The surface this binder covers is built around an exposed β-strand near the end of the target chain, with the N-terminal helix on one side and a loop on the other. The target is the beta chain of a serine dehydratase from Pseudomonadota, possibly just one domain of it, and the binder is an 89-residue minibinder. Every structure and every effect on binding here comes from a computer model's reading of the interface, and none is measured.

Target sequence: GPMRAALMFVQGLERDGQLDATAHVKVELYGSLGATGKGHGTDRGVMLGLLGDAPDTVDPDTIDARLEDVRKSKQLALLGTHPVPFVLKENIAFYRQALPEHPNGMKLRASDASGNVLVERTYLSVGGSARP

Starting binder sequence: DDSEMTSFEIFKDKDVKNLKLIFRGKDDLPKALKEIVEYLKKNNIKFKVSDKEEIKLEVLVKKKDSKKFIKVLDKILKKNNAYAIIIKD

A model of the two together, with the target as the first chain:
Amino acid sequence: GPMRAALMFVQGLERDGQLDATAHVKVELYGSLGATGKGHGTDRGVMLGLLGDAPDTVDPDTIDARLEDVRKSKQLALLGTHPVPFVLKENIAFYRQALPEHPNGMKLRASDASGNVLVERTYLSVGGSARP
Amino acid sequence: DDSEMTSFEIFKDKDVKNLKLIFRGKDDLPKALKEIVEYLKKNNIKFKVSDKEEIKLEVLVKKKDSKKFIKVLDKILKKNNAYAIIIKD
Repeated sequence: GPMRAALMFVQGLERDGQLDATAHVKVELYGSLGATGKGHGTDRGVMLGLLGDAPDTVDPDTIDARLEDVRKSKQLALLGTHPVPFVLKENIAFYRQALPEHPNGMKLRASDASGNVLVERTYLSVGGSARP
Repeated sequence: DDSEMTSFEIFKDKDVKNLKLIFRGKDDLPKALKEIVEYLKKNNIKFKVSDKEEIKLEVLVKKKDSKKFIKVLDKILKKNNAYAIIIKD
């Protein structure tokens, strides 16, 4: 689901040596994710994944406080280590239109301080239900 | 493992995409993975399986066929109560 995809994206940034250069991230939710994700957990799942949490290891008692810190500071620490500016309505876009390939898709994009795209990846959730 | 992999060429081409499928749980997928591999073999689609930390399936599919292929994957996975994440570059 969205949390796992976001986690995989930021882990990939670190693995490929792109994390330190990242100054901006954009998340685009499409189709079913874009239509039903507004304030019902998809946006929270994406933020937790970017912070470095996995669905099977996240401590549910800390979620609200950690997301409130992001909201107040307007910063999100990628993998808990690399802060970038982050405002939900600016950094996560919700589109009802599905990607051509599948109804459950999202795109993630990391850019440097000059606005150059470092990495852009599309994640499609296929098969059974994918929760966080 | 790597010593038993079939060699195949991974390249950037307008007509070919490398689709990476990340499956959740090593024990959750034996039926679904078997059906996917049978489909790939039947249709002469090049692929590579890796089973280290998680089961990965890399598939080289023509760009024009990727939408159809993803629909087939979705059906096989749903049939077997399994799921995967496809990563596209």

The binder's fourth strand runs antiparallel to the target strand, with backbone hydrogen bonds from binder A82, A84, I86 and K88 to target G128, V126, L124 and T122. The binder's third helix lies against target P100 to H102, V126 and G127, while its first strand faces the target helix. Each variant is made from the best design so far, the template, and compared with it.

We begin with I86Y, in the binder's fourth strand, which is predicted to impair binding severely. Binder I86 pairs its backbone with target L124 and rests its side chain on V126. With tyrosine, the model finds no reliable placement for the binder. A large ring with a polar tip probably fits poorly in this hydrophobic spot, and we keep the isoleucine.

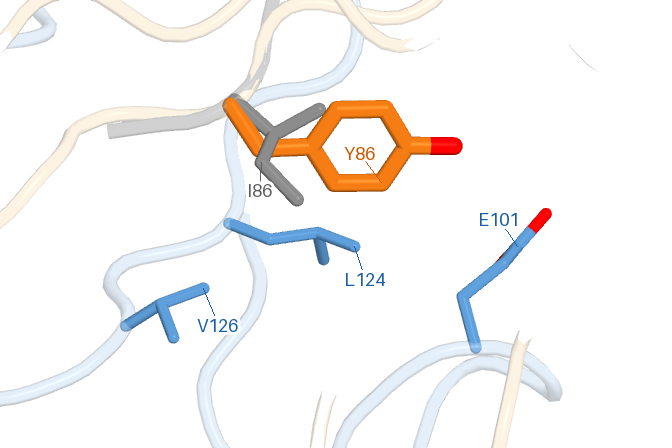
Binder swap I86Y near target E101, L124 and V126, with the old side chain in gray, the new one in orange and target residues in blue. These views use one predicted model apiece and draw its polar contacts as dashes; some don't hold up in repeat predictions, and the text doesn't count them.

After K67H and A84F together, predicted affinity is greatly reduced. In the template, K67 on the third helix touches target P100, and A84 on the fourth strand makes a backbone hydrogen bond with target V126. The variant has no dependable pose from which to read new contacts. A phenyl ring in place of a methyl could crowd the strand pairing, but the two swaps cannot be separated, and neither is kept.

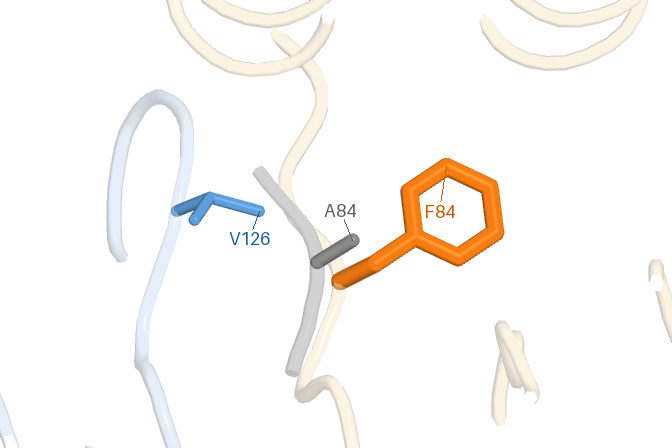
Binder swap A84F beside target V126.

With L77K and I86V, the modeled interface is likely far worse than the template's. Binder L77, on the third helix, covers target V126 and G127, and I86 meets V126 from the strand. One swap brings a charge to this nonpolar cluster and the other trims a carbon from it. The docking becomes uncertain, and this variant alone cannot tell us which is responsible. The template stands.

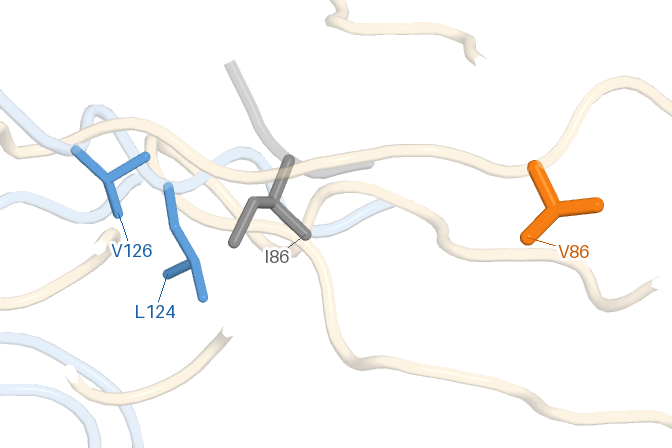
Binder swap I86V with target L124 and V126, the variant laid onto the earlier design's pose.

The I85L variant's predicted affinity seems about the same as the template's. Position 85 is on the other face of the binder strand, where isoleucine touches target R4 and Y123. Leucine keeps Y123 and exchanges R4 for A5. This looks like an even trade between side chains of equal size, so isoleucine stays.

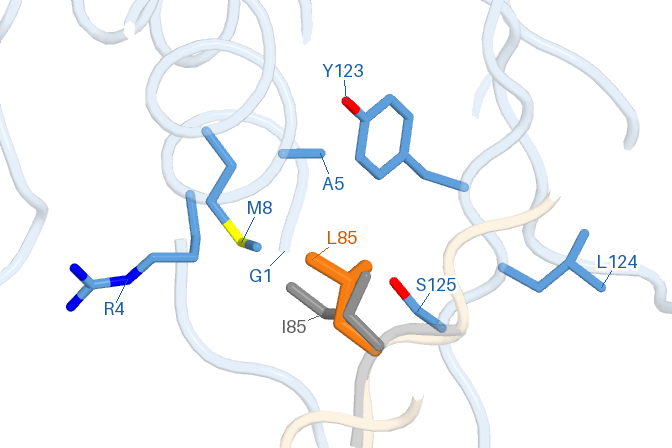
Binder swap I85L among target R4, A5, M8 and Y123.

For I22L, in the binder's first strand, the computed verdict is neutral. Both side chains lean on M8 of the target helix. A flexible methionine can presumably accommodate either branching pattern, and the swap is not taken up.

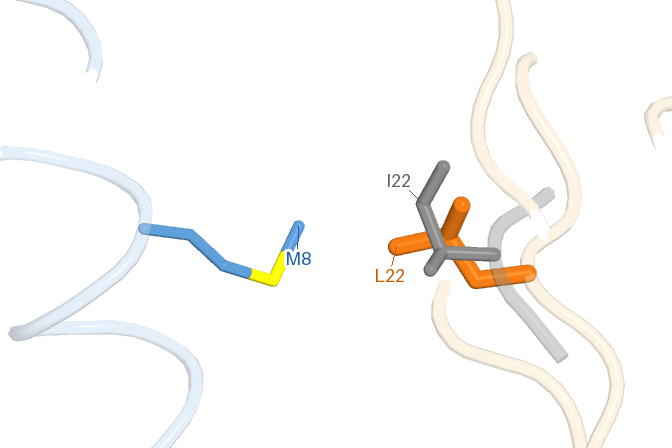
Binder swap I22L against target M8.

Next we model A84L with I87V, both in the fourth strand, and the pair appears to weaken binding. Binder A84 is backbone-paired with target V126, and I87 contacts target M8 and Y123. The model cannot place this variant with confidence. Extra bulk at 84, lost packing at 87, or both could be at work. Both positions stay as they were.

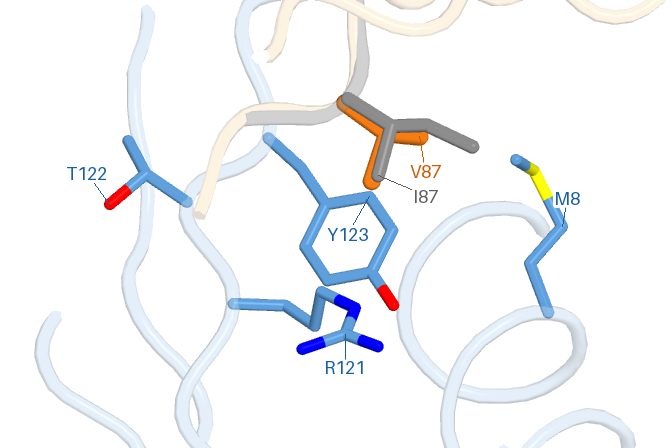
Binder swap I87V near target M8, R121, T122 and Y123.

Predicted affinity after I85V and D89E is reduced. The first swap shortens the binder side chain that touches target R4 and Y123. The second lengthens the binder's terminal aspartate, which forms a salt bridge with target R121. Although both are conservative, no trustworthy pose emerges to show what has changed, and we discard the pair.

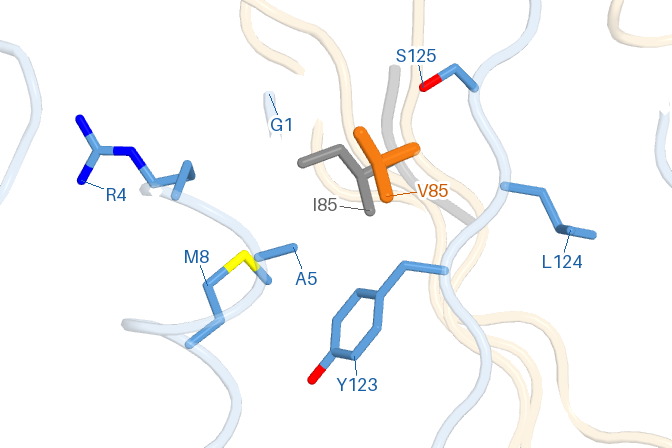
Binder swap I85V among target R4, A5, M8 and Y123.

For I86T, the computed interface is likely much poorer than the template's. Threonine retains the β-branching that suits a strand, but it is smaller and puts a hydroxyl where isoleucine meets target V126. The binder no longer settles into a clear position. Taken with the tyrosine result, this suggests that position 86 needs a compact, wholly nonpolar side chain. We stay with the template.

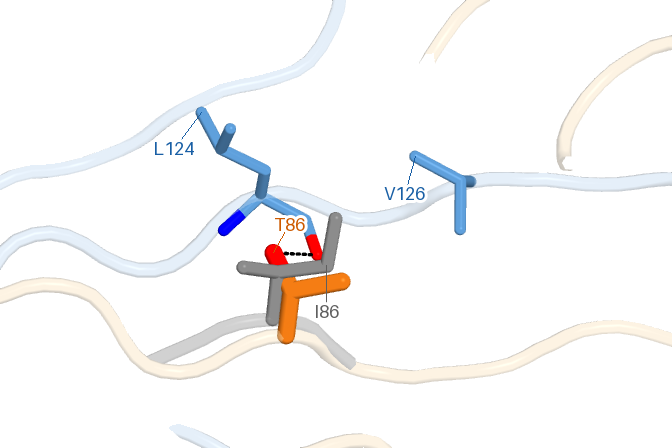
Binder swap I86T beside target L124 and V126.

Made on its own, L77K seems to give far lower predicted affinity than the template. The leucine's contacts with target V126 and G127 give way to an ill-defined pose, plausibly because this patch offers no partner for a lysine's charge. This swap is therefore enough to account for the earlier result with I86V, which leaves the valine's own effect open. L77 is retained.

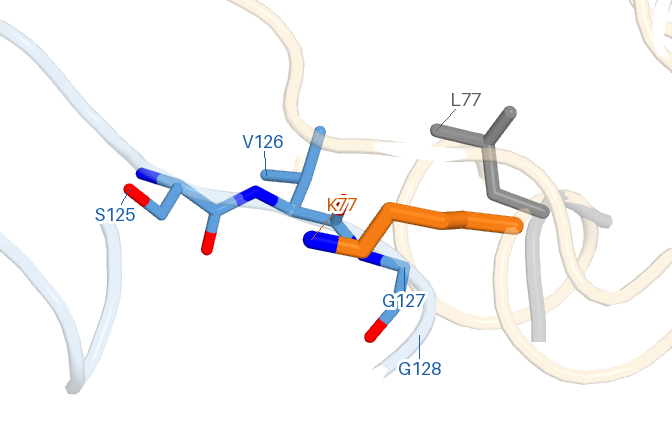
Binder swap L77K near target V126, G127 and G128, the variant laid onto the earlier design's pose.

Looking at K88L, just past the end of the binder's fourth strand, the predicted verdict is favorable. Lysine lies against target E101 and forms a salt bridge with it. Leucine gives up that bridge, but still touches E101, keeps the backbone hydrogen bond to target T122, and adds packing against T122 and L124. An exposed salt bridge often contributes little because water competes for both charges, so covering L124 is probably worth more. This variant becomes the template.

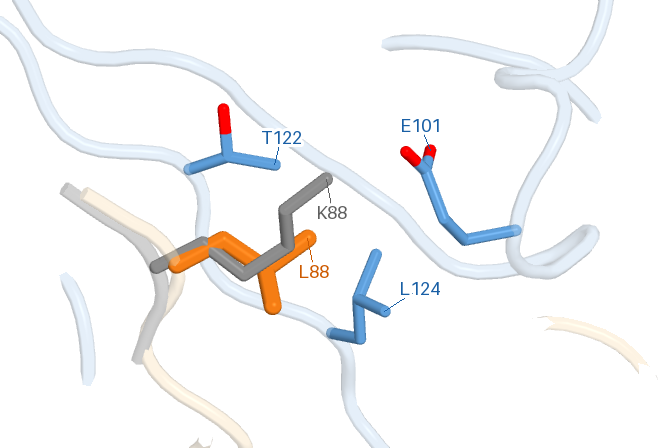
Binder swap K88L with target E101, T122 and L124.

Modeled alone on this template, I85V appears to impair binding. Binder I85 now reaches target R4, M8 and Y123, whereas valine reaches only the last two. The smaller side chain may leave a gap with nothing to compensate. Losing R4 is unlikely to be the whole explanation, since leucine also lacks that contact and suffers no predicted penalty. Valine is not adopted.

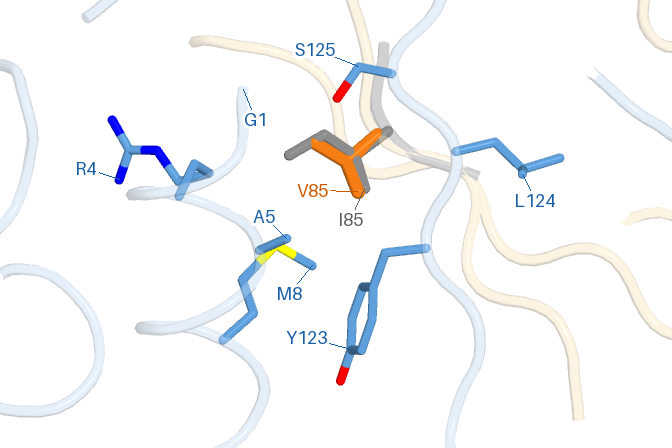
Binder swap I85V facing target R4, M8 and Y123.

After D74E, on the binder's third helix, computed affinity is reduced. Aspartate lies against target H102 and hydrogen-bonds both to it and to the backbone of target G127. Glutamate keeps the H102 hydrogen bond and touches V126, but loses the H102 packing and the G127 bond. The charge is identical, so the likely issue is length, with the shorter acid better placed to bridge the two target loops. We keep D74.

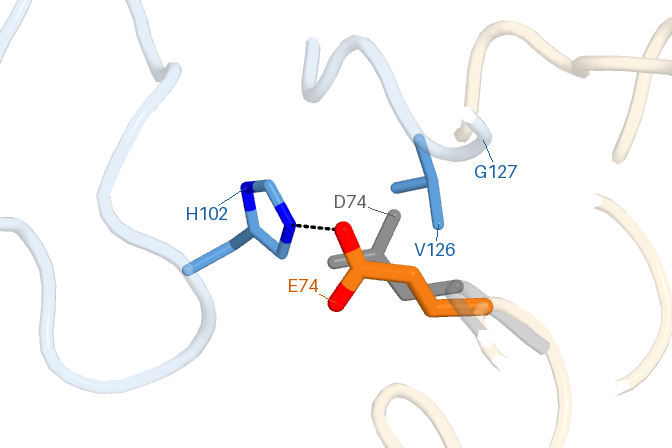
Binder swap D74E among target H102, V126 and G127.

With R24E, in the binder's first strand, the predicted interface is likely better than the template's. The arginine sits against target R4, bringing two positive charges together. Glutamate still touches R4 and gains a hydrogen bond to the backbone of target G1, while binder I85 picks up target A5. No salt bridge from E24 appears, so I read the gain as relief of repulsion plus the new hydrogen bond. The swap is carried forward.

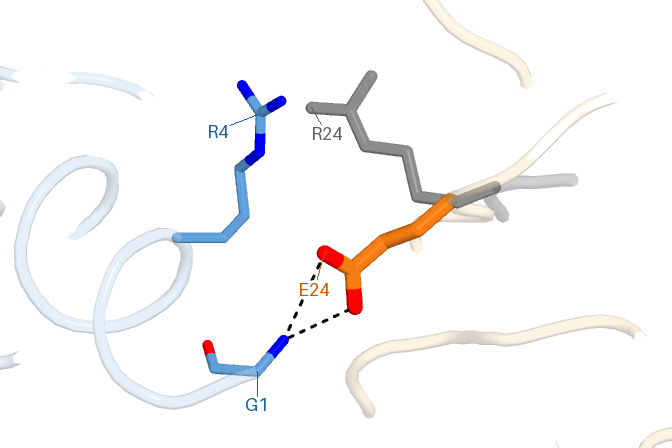
Binder swap R24E beside target G1 and R4.

The variant combining I86V and I87Q seems to have higher predicted affinity than the template. Binder V86 keeps the backbone pairing with target L124 and the contact with V126, though it loses side-chain contact with L124. Binder Q87 stays against target Y123 and lets go of M8. These local losses do not explain an improvement, but new contacts appear elsewhere: binder E54 forms a salt bridge with target R4, binder L73 reaches target V126, and binder I85 reaches target S125.

The binder may be seating itself a little differently, and neither swap can take the credit alone. Valine is evidently acceptable at 86 in this setting, and since threonine has nearly the same shape, its earlier result probably reflects the hydroxyl. Both swaps enter the template.

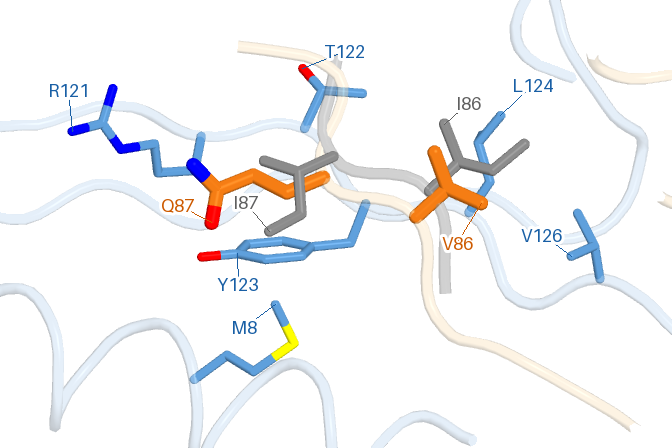
Binder swaps I86V and I87Q with target M8, Y123, L124 and V126.

For K67I together with I85T, the modeled verdict is favorable. On the third helix, isoleucine keeps the lysine's contact with target P100 and adds E101. On the strand, threonine holds on to target R4, A5 and M8, releases Y123 and S125, and turns a simple contact with G1 into a hydrogen bond to its backbone. Binder I22 also gains target R4. A nonpolar side chain suits a proline ring, and the hydroxyl at 85 may supply what the similarly sized valine could not, but we cannot apportion the gain. Both swaps are kept.

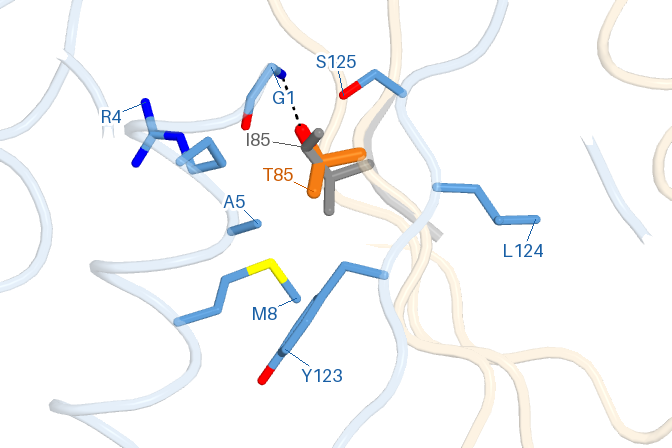
Binder swap I85T among target G1, R4, A5 and M8.

When we model E24D, it appears to leave binding essentially unaffected. The shorter acid remains against target R4, loses the hydrogen bond to G1 and forms a salt bridge with R4 instead. One polar interaction seems to substitute for the other, so either acid serves here. The template keeps glutamate.

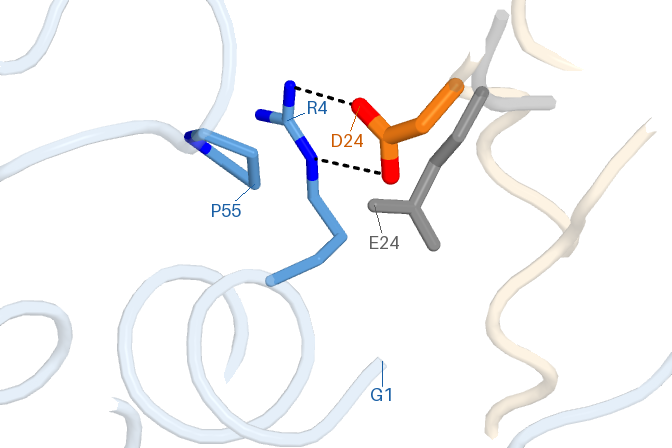
Binder swap E24D near target G1, R4 and P55.

Predicted affinity after E54F, in a binder loop, is about unchanged. The glutamate's salt bridge with target R4 disappears, and phenylalanine makes no consistent contact with the target. Meanwhile binder E24 leaves target G1 and takes over the bridge to R4, which may be why the loss costs nothing evident. E54 stays.

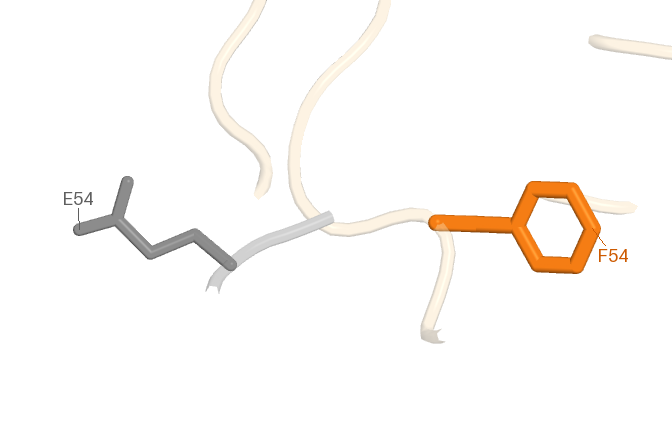
Binder swap E54F, with the old binder laid onto the new pose and no target residue close enough to be drawn.

The best design overall carries R24E, K67I, I85T, I86V, I87Q and K88L. It is predicted to bind far better than the starting design, and its interface is modeled with confidence. In that model, binder Q87 also hydrogen-bonds to target Y123, and binder K17 forms a salt bridge with target E101, the partner that K88 gave up.

Final binder sequence: DDSEMTSFEIFKDKDVKNLKLIFEGKDDLPKALKEIVEYLKKNNIKFKVSDKEEIKLEVLVKKKDSIKFIKVLDKILKKNNAYATVQLD

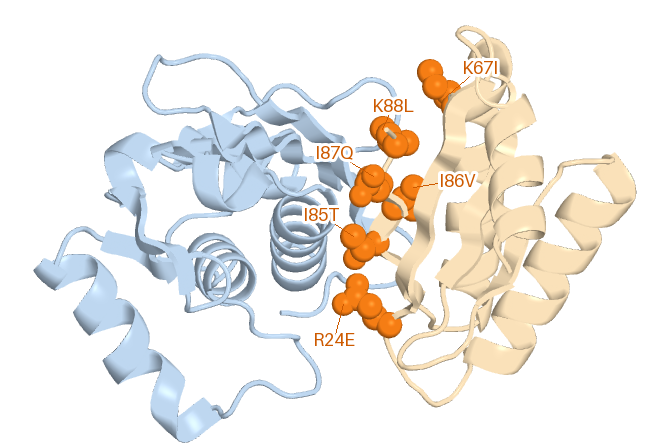
The whole final complex, with the target in pale blue, the binder in pale orange and the side chains that differ from the start as orange spheres.

What the predictions favor on this target is a binder strand paired with target T122 to G128, backed by aliphatic side chains over L124 and V126. That means leucine at binder 77, leucine at 88, and isoleucine at 86, or valine when accompanied by Q87. The clearest things to avoid are lysine at 77 and tyrosine or threonine at 86. Alanine is the prudent choice at 84, although larger residues were only tried alongside other swaps. At binder 74, the short aspartate is preferred for linking target H102 and G127.

Toward the target helix, the models favor an acid of either length at binder 24 over an arginine that faces target R4, and a second acid at 54 appears dispensable. Binder 22 takes isoleucine or leucine against target M8. Binder 85 accepts either of those too, but disfavors valine, while threonine there, reaching the backbone of target G1, is favored in combination with isoleucine at 67 against target P100 and E101.